Designing a nanobody against an N-acetyltransferase from Alistipes communis

Target sequence: MLDKSLPYKSIIMRMEAAVAERLAPPAPAAGYRIRPFVPGDERHWARIETSVGEFSEEAAARAYFERVYLPEAALRCLFVVTERDEPVATATTWTEEEASLRQLQLQWVAVEPAHQGRGLGRAIATAAVRRAVRLAPGEAILLHTQTWSHRALRLYRSLGFRFCRTQTIVMRSKEGTGMKRYPNEFEEAMEVLRRTVAPAEIDEWRRTAFR

Starting nanobody, numbered sequentially along the chain: QVQLQESGGGLVQAGGSLRLSCAASERNFSNYAWGWFRQGPGKEREFAAAIVPLFDIIYYADSVKGRFTISRDNDKNTVYLQMNSLKPDDTAVYYCAAVRLSRFRNYYKAENYDYWGQGTQVTVSS

Structure prediction before any mutation:
Amino acid sequence: MLDKSLPYKSIIMRMEAAVAERLAPPAPAAGYRIRPFVPGDERHWARIETSVGEFSEEAAARAYFERVYLPEAALRCLFVVTERDEPVATATTWTEEEASLRQLQLQWVAVEPAHQGRGLGRAIATAAVRRAVRLAPGEAILLHTQTWSHRALRLYRSLGFRFCRTQTIVMRSKEGTGMKRYPNEFEEAMEVLRRTVAPAEIDEWRRTAFR
Amino acid sequence: QVQLQESGGGLVQAGGSLRLSCAASERNFSNYAWGWFRQGPGKEREFAAAIVPLFDIIYYADSVKGRFTISRDNDKNTVYLQMNSLKPDDTAVYYCAAVRLSRFRNYYKAENYDYWGQGTQVTVSS
């Protein structure tokens, strides 16, 4: 649920490896289960991510997924599905490398709007973090998000992510075949978030942030 | 350090079957992804199949789907390639390969695997 009425500011969060390793198993609500990607889910990933505003068109979302994620999707992409096996939420664990840097990441957490408000975002993000731990034990996990996702920020903190003041993140570009480096806009983001987040909570987020 | 030893190659008539084995020295078999690659006469080494035992994820090249089956025996630290309906074009040296799961990317690219066996020859006669 993106609040695009806010100024967009880039946010990076980090979960320490020890915290990730202690994360309890996901508990999706009754009537839902979690499974990895299977062939054909490309269209469901595209629908879900477009439905929450990450892409303007499903065709663009699908092309991006197929270019970047498809070869490793069975290993890295997870879905919450209904009893009829219809995907309604997704999250991806990814390892990105640029030059000498290696970044284990949580990416593309999304819940289709009609299924929001049922804890599915927490369930799928938990599942993706636990998958990341199994794939790359001992590594910290980064995520990129932004001020439009202010409700998701509380979710990520509740899992054990904390804000970063300076860390940057690299992801595969939505456009073309290159990489995109996201700046860390922590201070600007905290100022924007004062519009929707209580001052005491902002103070807590600043106090617990990584340098 | 992982040591890999292939076996099971040989001469077979078109339409026949062979089962290749790859014995691994690694005790933590599930910490790796495992692949089979092949190199035919005058050709580049190409992907045939891969398995990620930790998640029971399996990949095949289109050229072998439905004819080849990759499997594993965790107790024996061995990966298998069952090859059925063999064709002369399947003639190649078959290589077993492995990579630690934390470094595993794009399953079909040979350069993404760190450990290799010496290969076993498969020859399919007309």

All structures and binding outcomes here were computed rather than measured.

The first candidate changed the binder's Ser102 to Leu and Asn106 to Tyr, both in CDR3. Ser102 had backbone hydrogen bonds with the target's Arg102 and Leu135 and touched Ala136, while Asn106's backbone bonded to Glu72. Versus the starting design, the initial baseline, this was predicted to be the weaker binder. Leu102 only grazed Leu135 and Tyr106 rested on Pro71, so the lost hydrogen bonds were a likely cause.

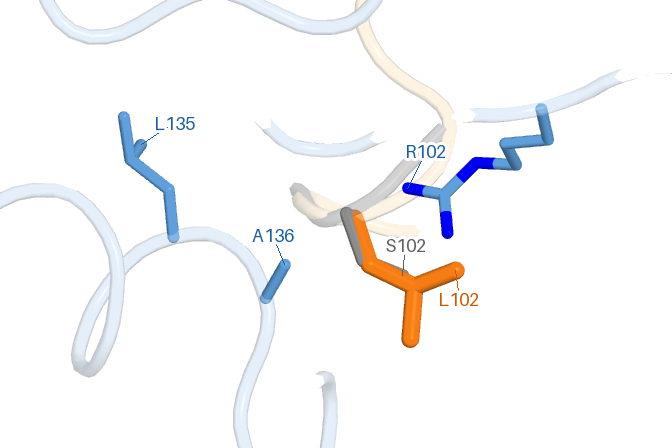
Ser102 to Leu beside the target's Arg102, Leu135 and Ala136, with the old side chain gray, the new one orange and target residues blue. Only one of the repeated predictions is pictured each time, with dashes for its possible hydrogen bonds; the text goes by what most predictions agree on, which may be fewer bonds.

The second candidate paired Phe104 to Pro with Asn106 to Tyr. In CDR3, Phe104 had lain against the target's Leu75 and bonded through its backbone to Arg76, and Asn106 had bonded to Glu72. Affinity was estimated to be far below the baseline's. No reliable binding arrangement emerged, so contacts could not explain the drop.

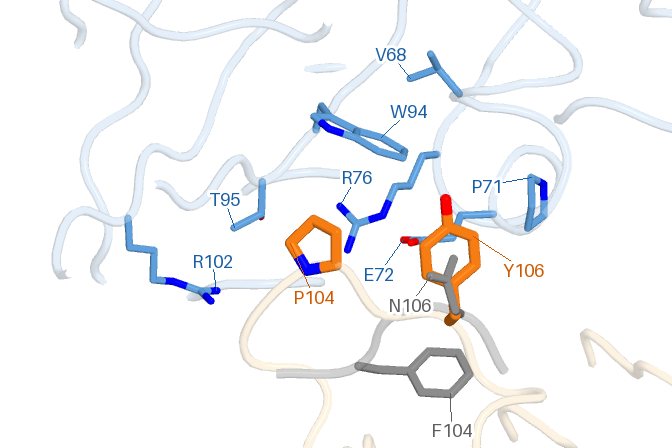
Phe104 to Pro and Asn106 to Tyr, laid onto the earlier pose near the target's Pro71, Glu72, Arg76 and Trp94.

Next came Ser102 to Leu with Phe104 to Pro, replacing residues that touched the target's Arg102, Leu135 and Ala136, and its Leu75 and Arg76, respectively. With these introduced, the predicted interaction weakened. The binder shifted, settling Pro104 against Glu72, Arg76, Trp94 and Thr95 and giving its Arg103 a salt bridge to Glu97. These gains apparently did not repay the lost bonds, including those to Leu135 and Glu72.

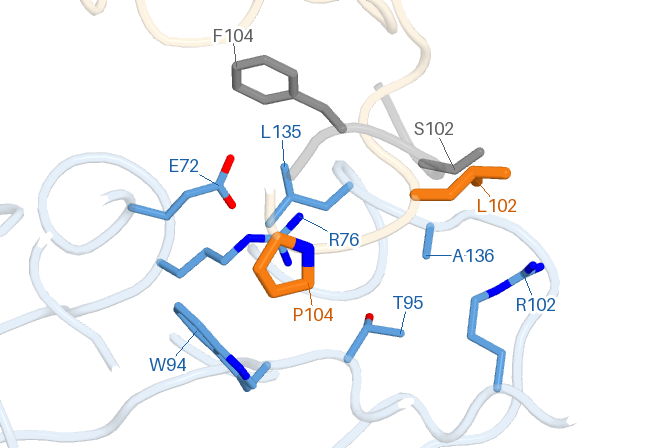
Ser102 to Leu and Phe104 to Pro among the target's Arg76, Trp94, Thr95, Leu135 and Ala136.

The fourth candidate combined Ala33 to Lys in CDR1 with Phe104 to Pro. Ala33 had no steady target contact, while Phe104 touched Leu75 and Arg76. Versus the baseline, this was predicted to be the stronger binder. Lys33 formed a salt bridge with the target's Glu72, and Pro104 nestled against Glu72, Arg76, Trp94 and Thr95. The binder's Leu101 and Ser102 gained backbone bonds to Arg76 and Thr95, and Arg103 paired with Glu97. Charge pairing and a well-seated loop plausibly worked together, and both mutations entered the baseline.

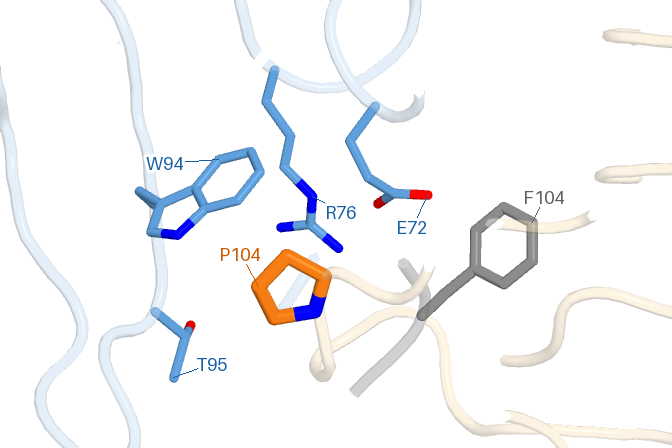
Phe104 to Pro against the target's Glu72, Arg76, Trp94 and Thr95, with the old binder laid onto the new pose.

Leu101 to Ile and Arg105 to Gln followed, both in CDR3. Leu101 had touched the target's Leu75, Leu135 and Arg76, and Arg105 by now formed a salt bridge with Glu97. The variant's affinity was estimated to be lower than the baseline's. Ile101 lost Leu75, and neutral Gln105 merely brushed Glu72. Either poorer hydrophobic packing or the missing charge pair could have been responsible.

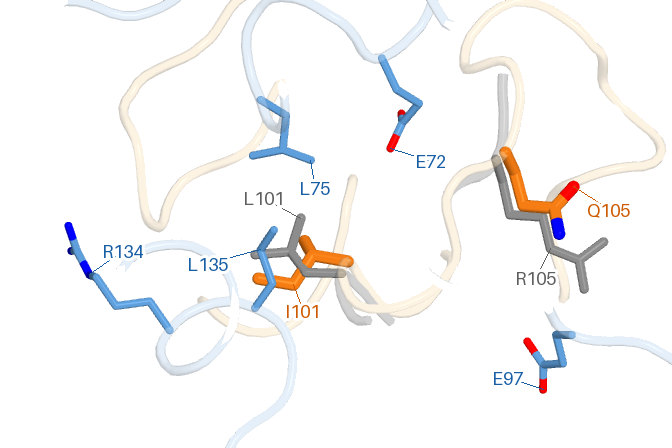
Leu101 to Ile and Arg105 to Gln near the target's Glu72, Leu75, Glu97 and Leu135.

The sixth candidate changed Asn106 to Ile and Tyr108 to Leu in CDR3. Asn106 had rested on the target's Pro71, which Tyr108 only skimmed. Once these were introduced, the modelled interaction weakened sharply. Ile106 still met Pro71, but Leu108 had no steady contact and the binder's Pro104 lost Glu72. These small changes did not readily explain so large a drop.

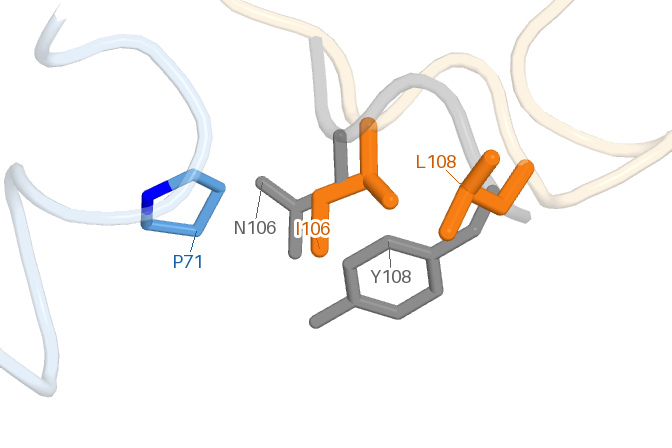
Asn106 to Ile and Tyr108 to Leu beside the target's Pro71.

Tyr59 to Phe in CDR2 was then tried with Arg103 to Lys. Tyr59 had grazed the target's Pro71 and Ala74, while Arg103 paired with Glu97 despite lying near the target's positive Arg102. Against the baseline, this was predicted to be a much weaker binder. Phe59 made no steady contact, and Lys103 kept the charge but lost the salt bridge. Arginine's longer reach and broader charged group may suit Glu97 better.

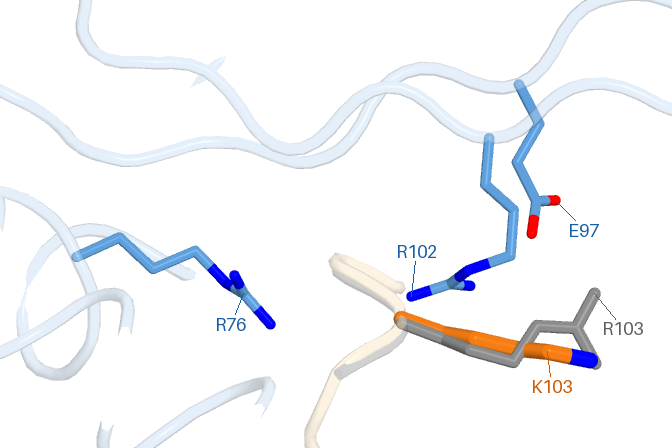
Arg103 to Lys near the target's Arg76, Glu97 and Arg102.

The eighth candidate carried Phe55 to Tyr in CDR2 and Pro104 to Ser. Phe55 had packed against the target's Leu75, Arg131, Arg134 and Leu135, and Pro104 against Glu72, Arg76, Trp94 and Thr95. Its estimated affinity was close to the baseline's, and it was not adopted. Tyr55 concentrated on Arg131, adding a hydrogen bond, while Ser104 bonded to Arg76 and the Thr95 backbone. New polar contacts seemingly offset the lost packing.

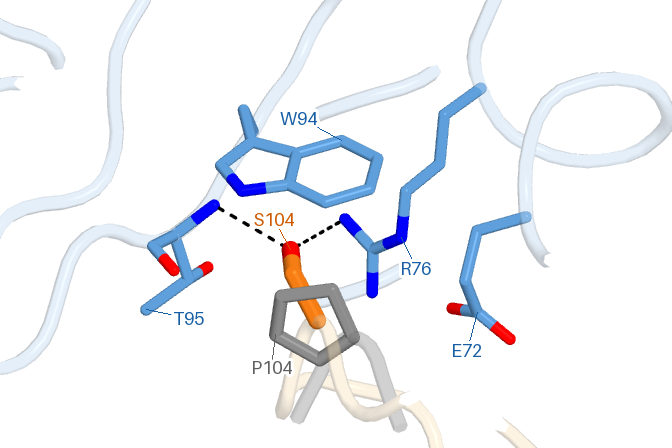
Pro104 to Ser among the target's Glu72, Arg76, Trp94 and Thr95.

Arg103 to Gly and Arg105 to Asn replaced both binder residues that paired with the target's Glu97. With them in place, the predicted interaction weakened greatly. Gly103 made only glancing contacts, and although Asn105 bonded to Arg76 and Thr95, both salt bridges were gone. Glu97 likely needed a positive partner, and glycine may also have loosened the loop.

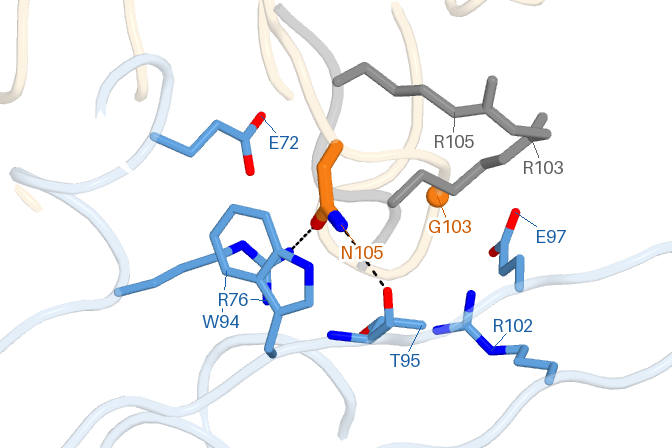
Arg103 to Gly and Arg105 to Asn near the target's Arg76, Thr95 and Glu97.

The tenth candidate returned Lys33 to Ala and changed Asn112 to Gly in CDR3. Lys33 had paired with the target's Glu72, whereas Asn112 had no steady contact. Versus the baseline, it was predicted to bind far more weakly. Neither new residue engaged the target, and the binder's Arg105 also lost its bridge to Glu97. This suggested that Lys33 helped anchor the interface, although the glycine could have contributed.

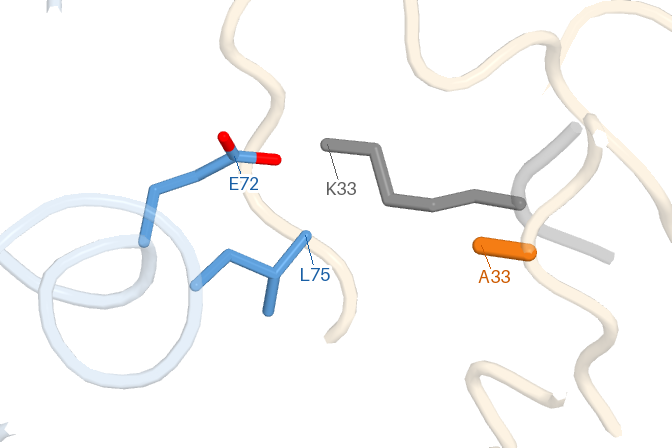
Lys33 to Ala near the target's Glu72 and Leu75.

Ser30 to Arg in CDR1 came next, with Asn106 to Tyr. Ser30 had no steady contact, and Asn106 rested on the target's Pro71. Affinity was estimated to be higher than the baseline's, and both mutations were carried forward. Arg30 stayed clear of the target, but Tyr106 packed against Pro71 and Glu72 and hydrogen-bonded to the backbone of Arg67 and Val68. Its ring and hydroxyl offered the likelier explanation. Tyr106 had also appeared in two unsuccessful candidates, so any benefit probably depended on the surrounding residues.

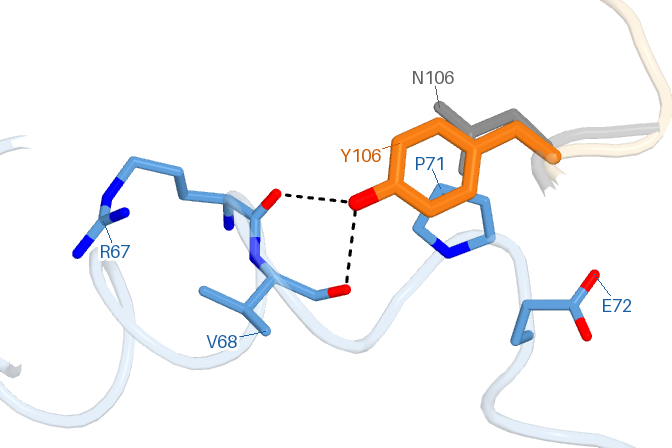
Asn106 to Tyr beside the target's Arg67, Val68, Pro71 and Glu72.

The twelfth candidate joined Asn31 to Leu in CDR1 with Ser102 to Leu. Asn31 had no steady contact, while Ser102 had backbone bonds with the target's Thr95 and Leu135 and touched Ala136. Once these were introduced, the computed interaction weakened. Leu31 reached Pro137 and Leu102 added packing, but the Leu135 bond disappeared. The extra hydrophobic contact apparently did not replace that bond.

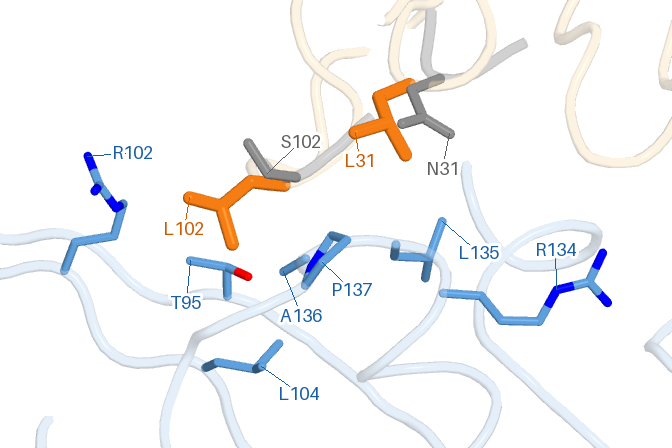
Asn31 to Leu and Ser102 to Leu near the target's Thr95, Leu135, Ala136 and Pro137.

Ser102 to Leu was then paired with Ile58 to Thr in CDR2. Ser102 had engaged the target's Thr95, Leu135 and Ala136, and Ile58 had no steady contact. Compared with the baseline, this was predicted to be a far weaker binder. It had no dependable docked position, leaving the cause unresolved.

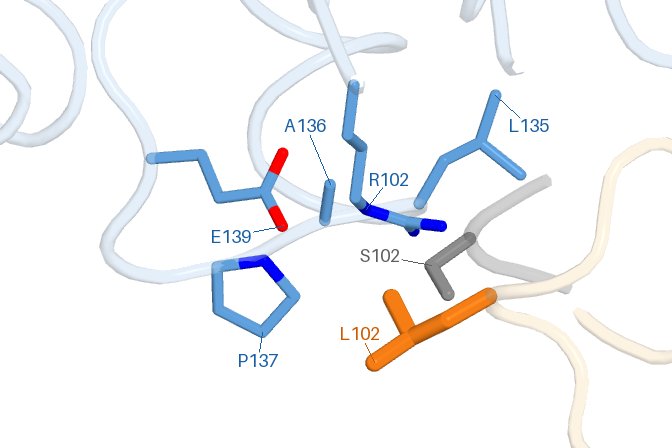
Ser102 to Leu near the target's Arg102, Leu135, Ala136 and Glu139.

Another candidate combined Ser102 to Leu with Asn112 to Tyr, again replacing the serine that bonded to the target's Thr95 and Leu135, along with a residue lacking steady contacts. Its estimated affinity was about the same as the baseline's, which was retained. Tyr112 stayed off the target, and Leu102 kept both backbone bonds. Leucine thus seemed tolerable when the backbone stayed in place.

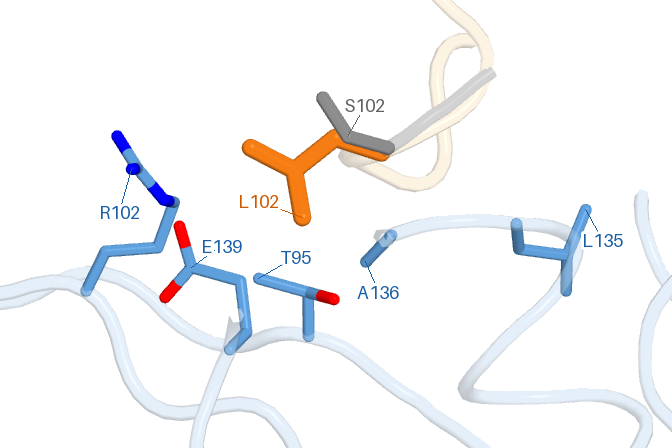
Ser102 to Leu beside the target's Thr95, Arg102, Leu135 and Ala136.

The fifteenth candidate changed Arg103 to Lys and Tyr108 to Ile. Arg103 had paired with the target's Glu97, touched Arg102 and bonded through its backbone to Arg76, while Tyr108 lay against Pro71. With these mutations, the predicted interaction weakened. Lys103 again failed to form the salt bridge, Ile108 lost Pro71, and the binder's Tyr106 lost its bonds to Arg67 and Val68. Either mutation could have been costly.

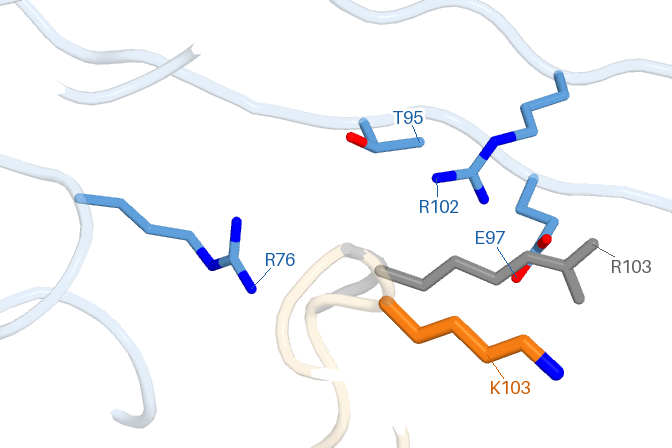
Arg103 to Lys near the target's Arg76, Thr95, Glu97 and Arg102.

Phe55 to Ser was tried with Ser102 to Ala. Phe55 had covered the target's Leu75, Arg131, Arg134 and Leu135, and Ser102 had engaged Thr95, Leu135 and Ala136. Versus the baseline, this was predicted to be a much weaker binder. Ala102 preserved the serine's contacts, whereas Ser55 had no steady ones. Losing the ring that rested on the leucines and arginine side chains was therefore the likelier cause.

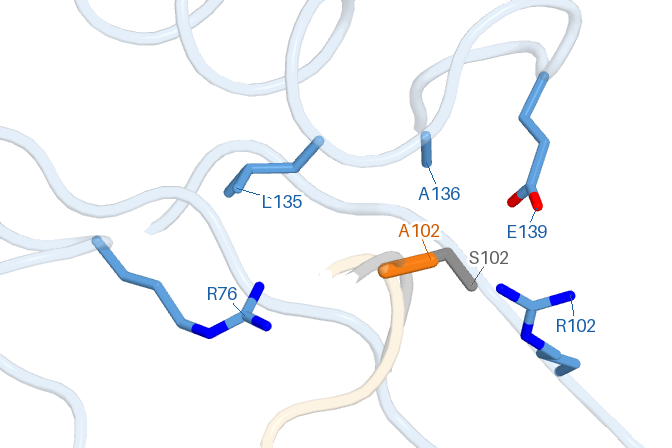
Ser102 to Ala near the target's Arg76, Arg102, Leu135 and Ala136.

Val52 to Trp and Phe55 to Trp enlarged two CDR2 residues. Both had touched the target's Leu75, and Phe55 also met Arg131, Arg134 and Leu135. The variant's estimated affinity fell far below the baseline's. Trp52 reached Glu72 and Leu75, but Trp55 lay against Pro36, Ala74 and Arg131, away from both leucines, and the binder's Arg103 lost several contacts. Two large rings probably overfilled this space.

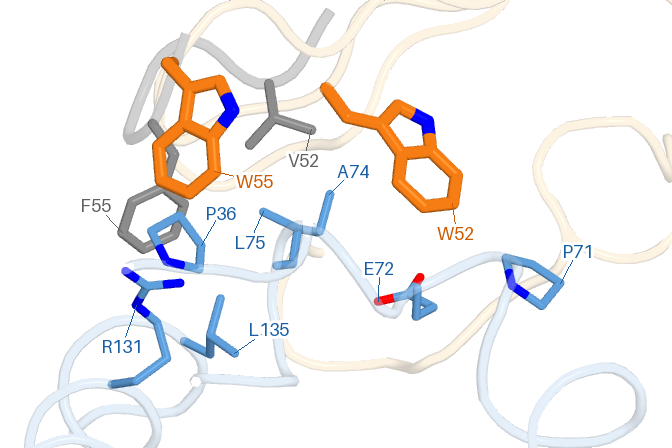
Val52 to Trp and Phe55 to Trp near the target's Pro36, Glu72, Ala74, Leu75 and Arg131.

The eighteenth candidate carried Ile57 to Gln and Tyr59 to Lys in CDR2. Ile57 had packed against the target's Ala74 and Leu75, while Tyr59 lightly touched these and Pro71. Once both were introduced, the modelled interaction weakened. Gln57 kept the packing and bonded to Ala74's backbone, but Lys59 made no steady contact, and the binder's Pro104 and Tyr106 lost Glu72. Polar side chains may have suited this hydrophobic patch less well.

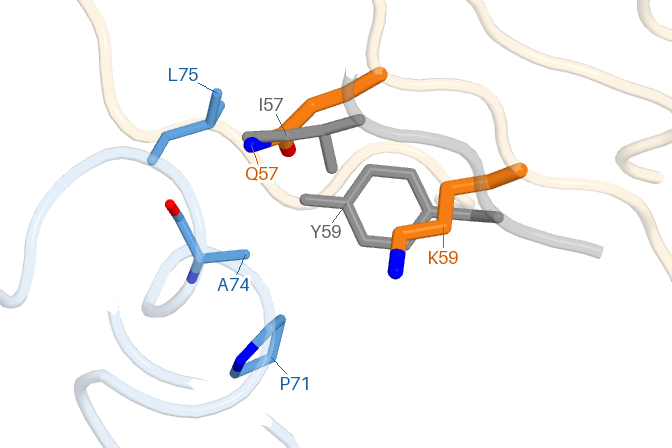
Ile57 to Gln and Tyr59 to Lys near the target's Pro71, Ala74 and Leu75.

The best design overall was the eleventh candidate, carrying Ser30 to Arg, Ala33 to Lys, Phe104 to Pro and Asn106 to Tyr. It had a confidently modelled interface and was predicted to bind far better than the starting nanobody.

Final sequence: QVQLQESGGGLVQAGGSLRLSCAASERNFRNYKWGWFRQGPGKEREFAAAIVPLFDIIYYADSVKGRFTISRDNDKNTVYLQMNSLKPDDTAVYYCAAVRLSRPRYYYKAENYDYWGQGTQVTVSS

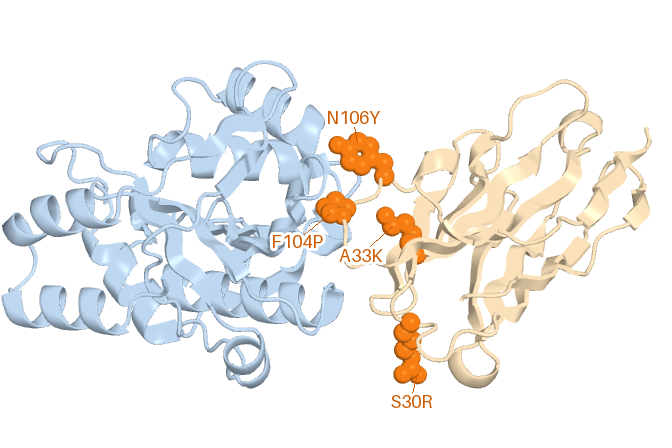
The final complex, with the target pale blue, the binder pale orange and side chains that differ from the start as orange spheres.

Since mutations came in pairs, each position's role remained an inference. The predictions favored positive partners for the target's two glutamates: Lys33 for Glu72, and Arg103 and Arg105 for Glu97. They also favored moderately sized hydrophobic residues at binder positions 52, 55, 57 and 101 over the target's Leu75 and Leu135, with Phe or possibly Tyr at 55. In CDR3, they favored a residue such as Ser at 102 that preserved the backbone bonds to Thr95 and Leu135, a compact Pro or Ser at 104 beside Trp94, and tyrosines at 106 to 108 around Pro71, with Tyr106 reaching the backbone of Arg67 and Val68.

The predictions argued against removing those positive charges, substituting Lys at 103, shrinking position 55, crowding CDR2 with tryptophans or replacing Tyr59 or Tyr108. Leucine at 102 was at best neutral, and added contacts rarely helped when existing salt bridges or backbone bonds were lost.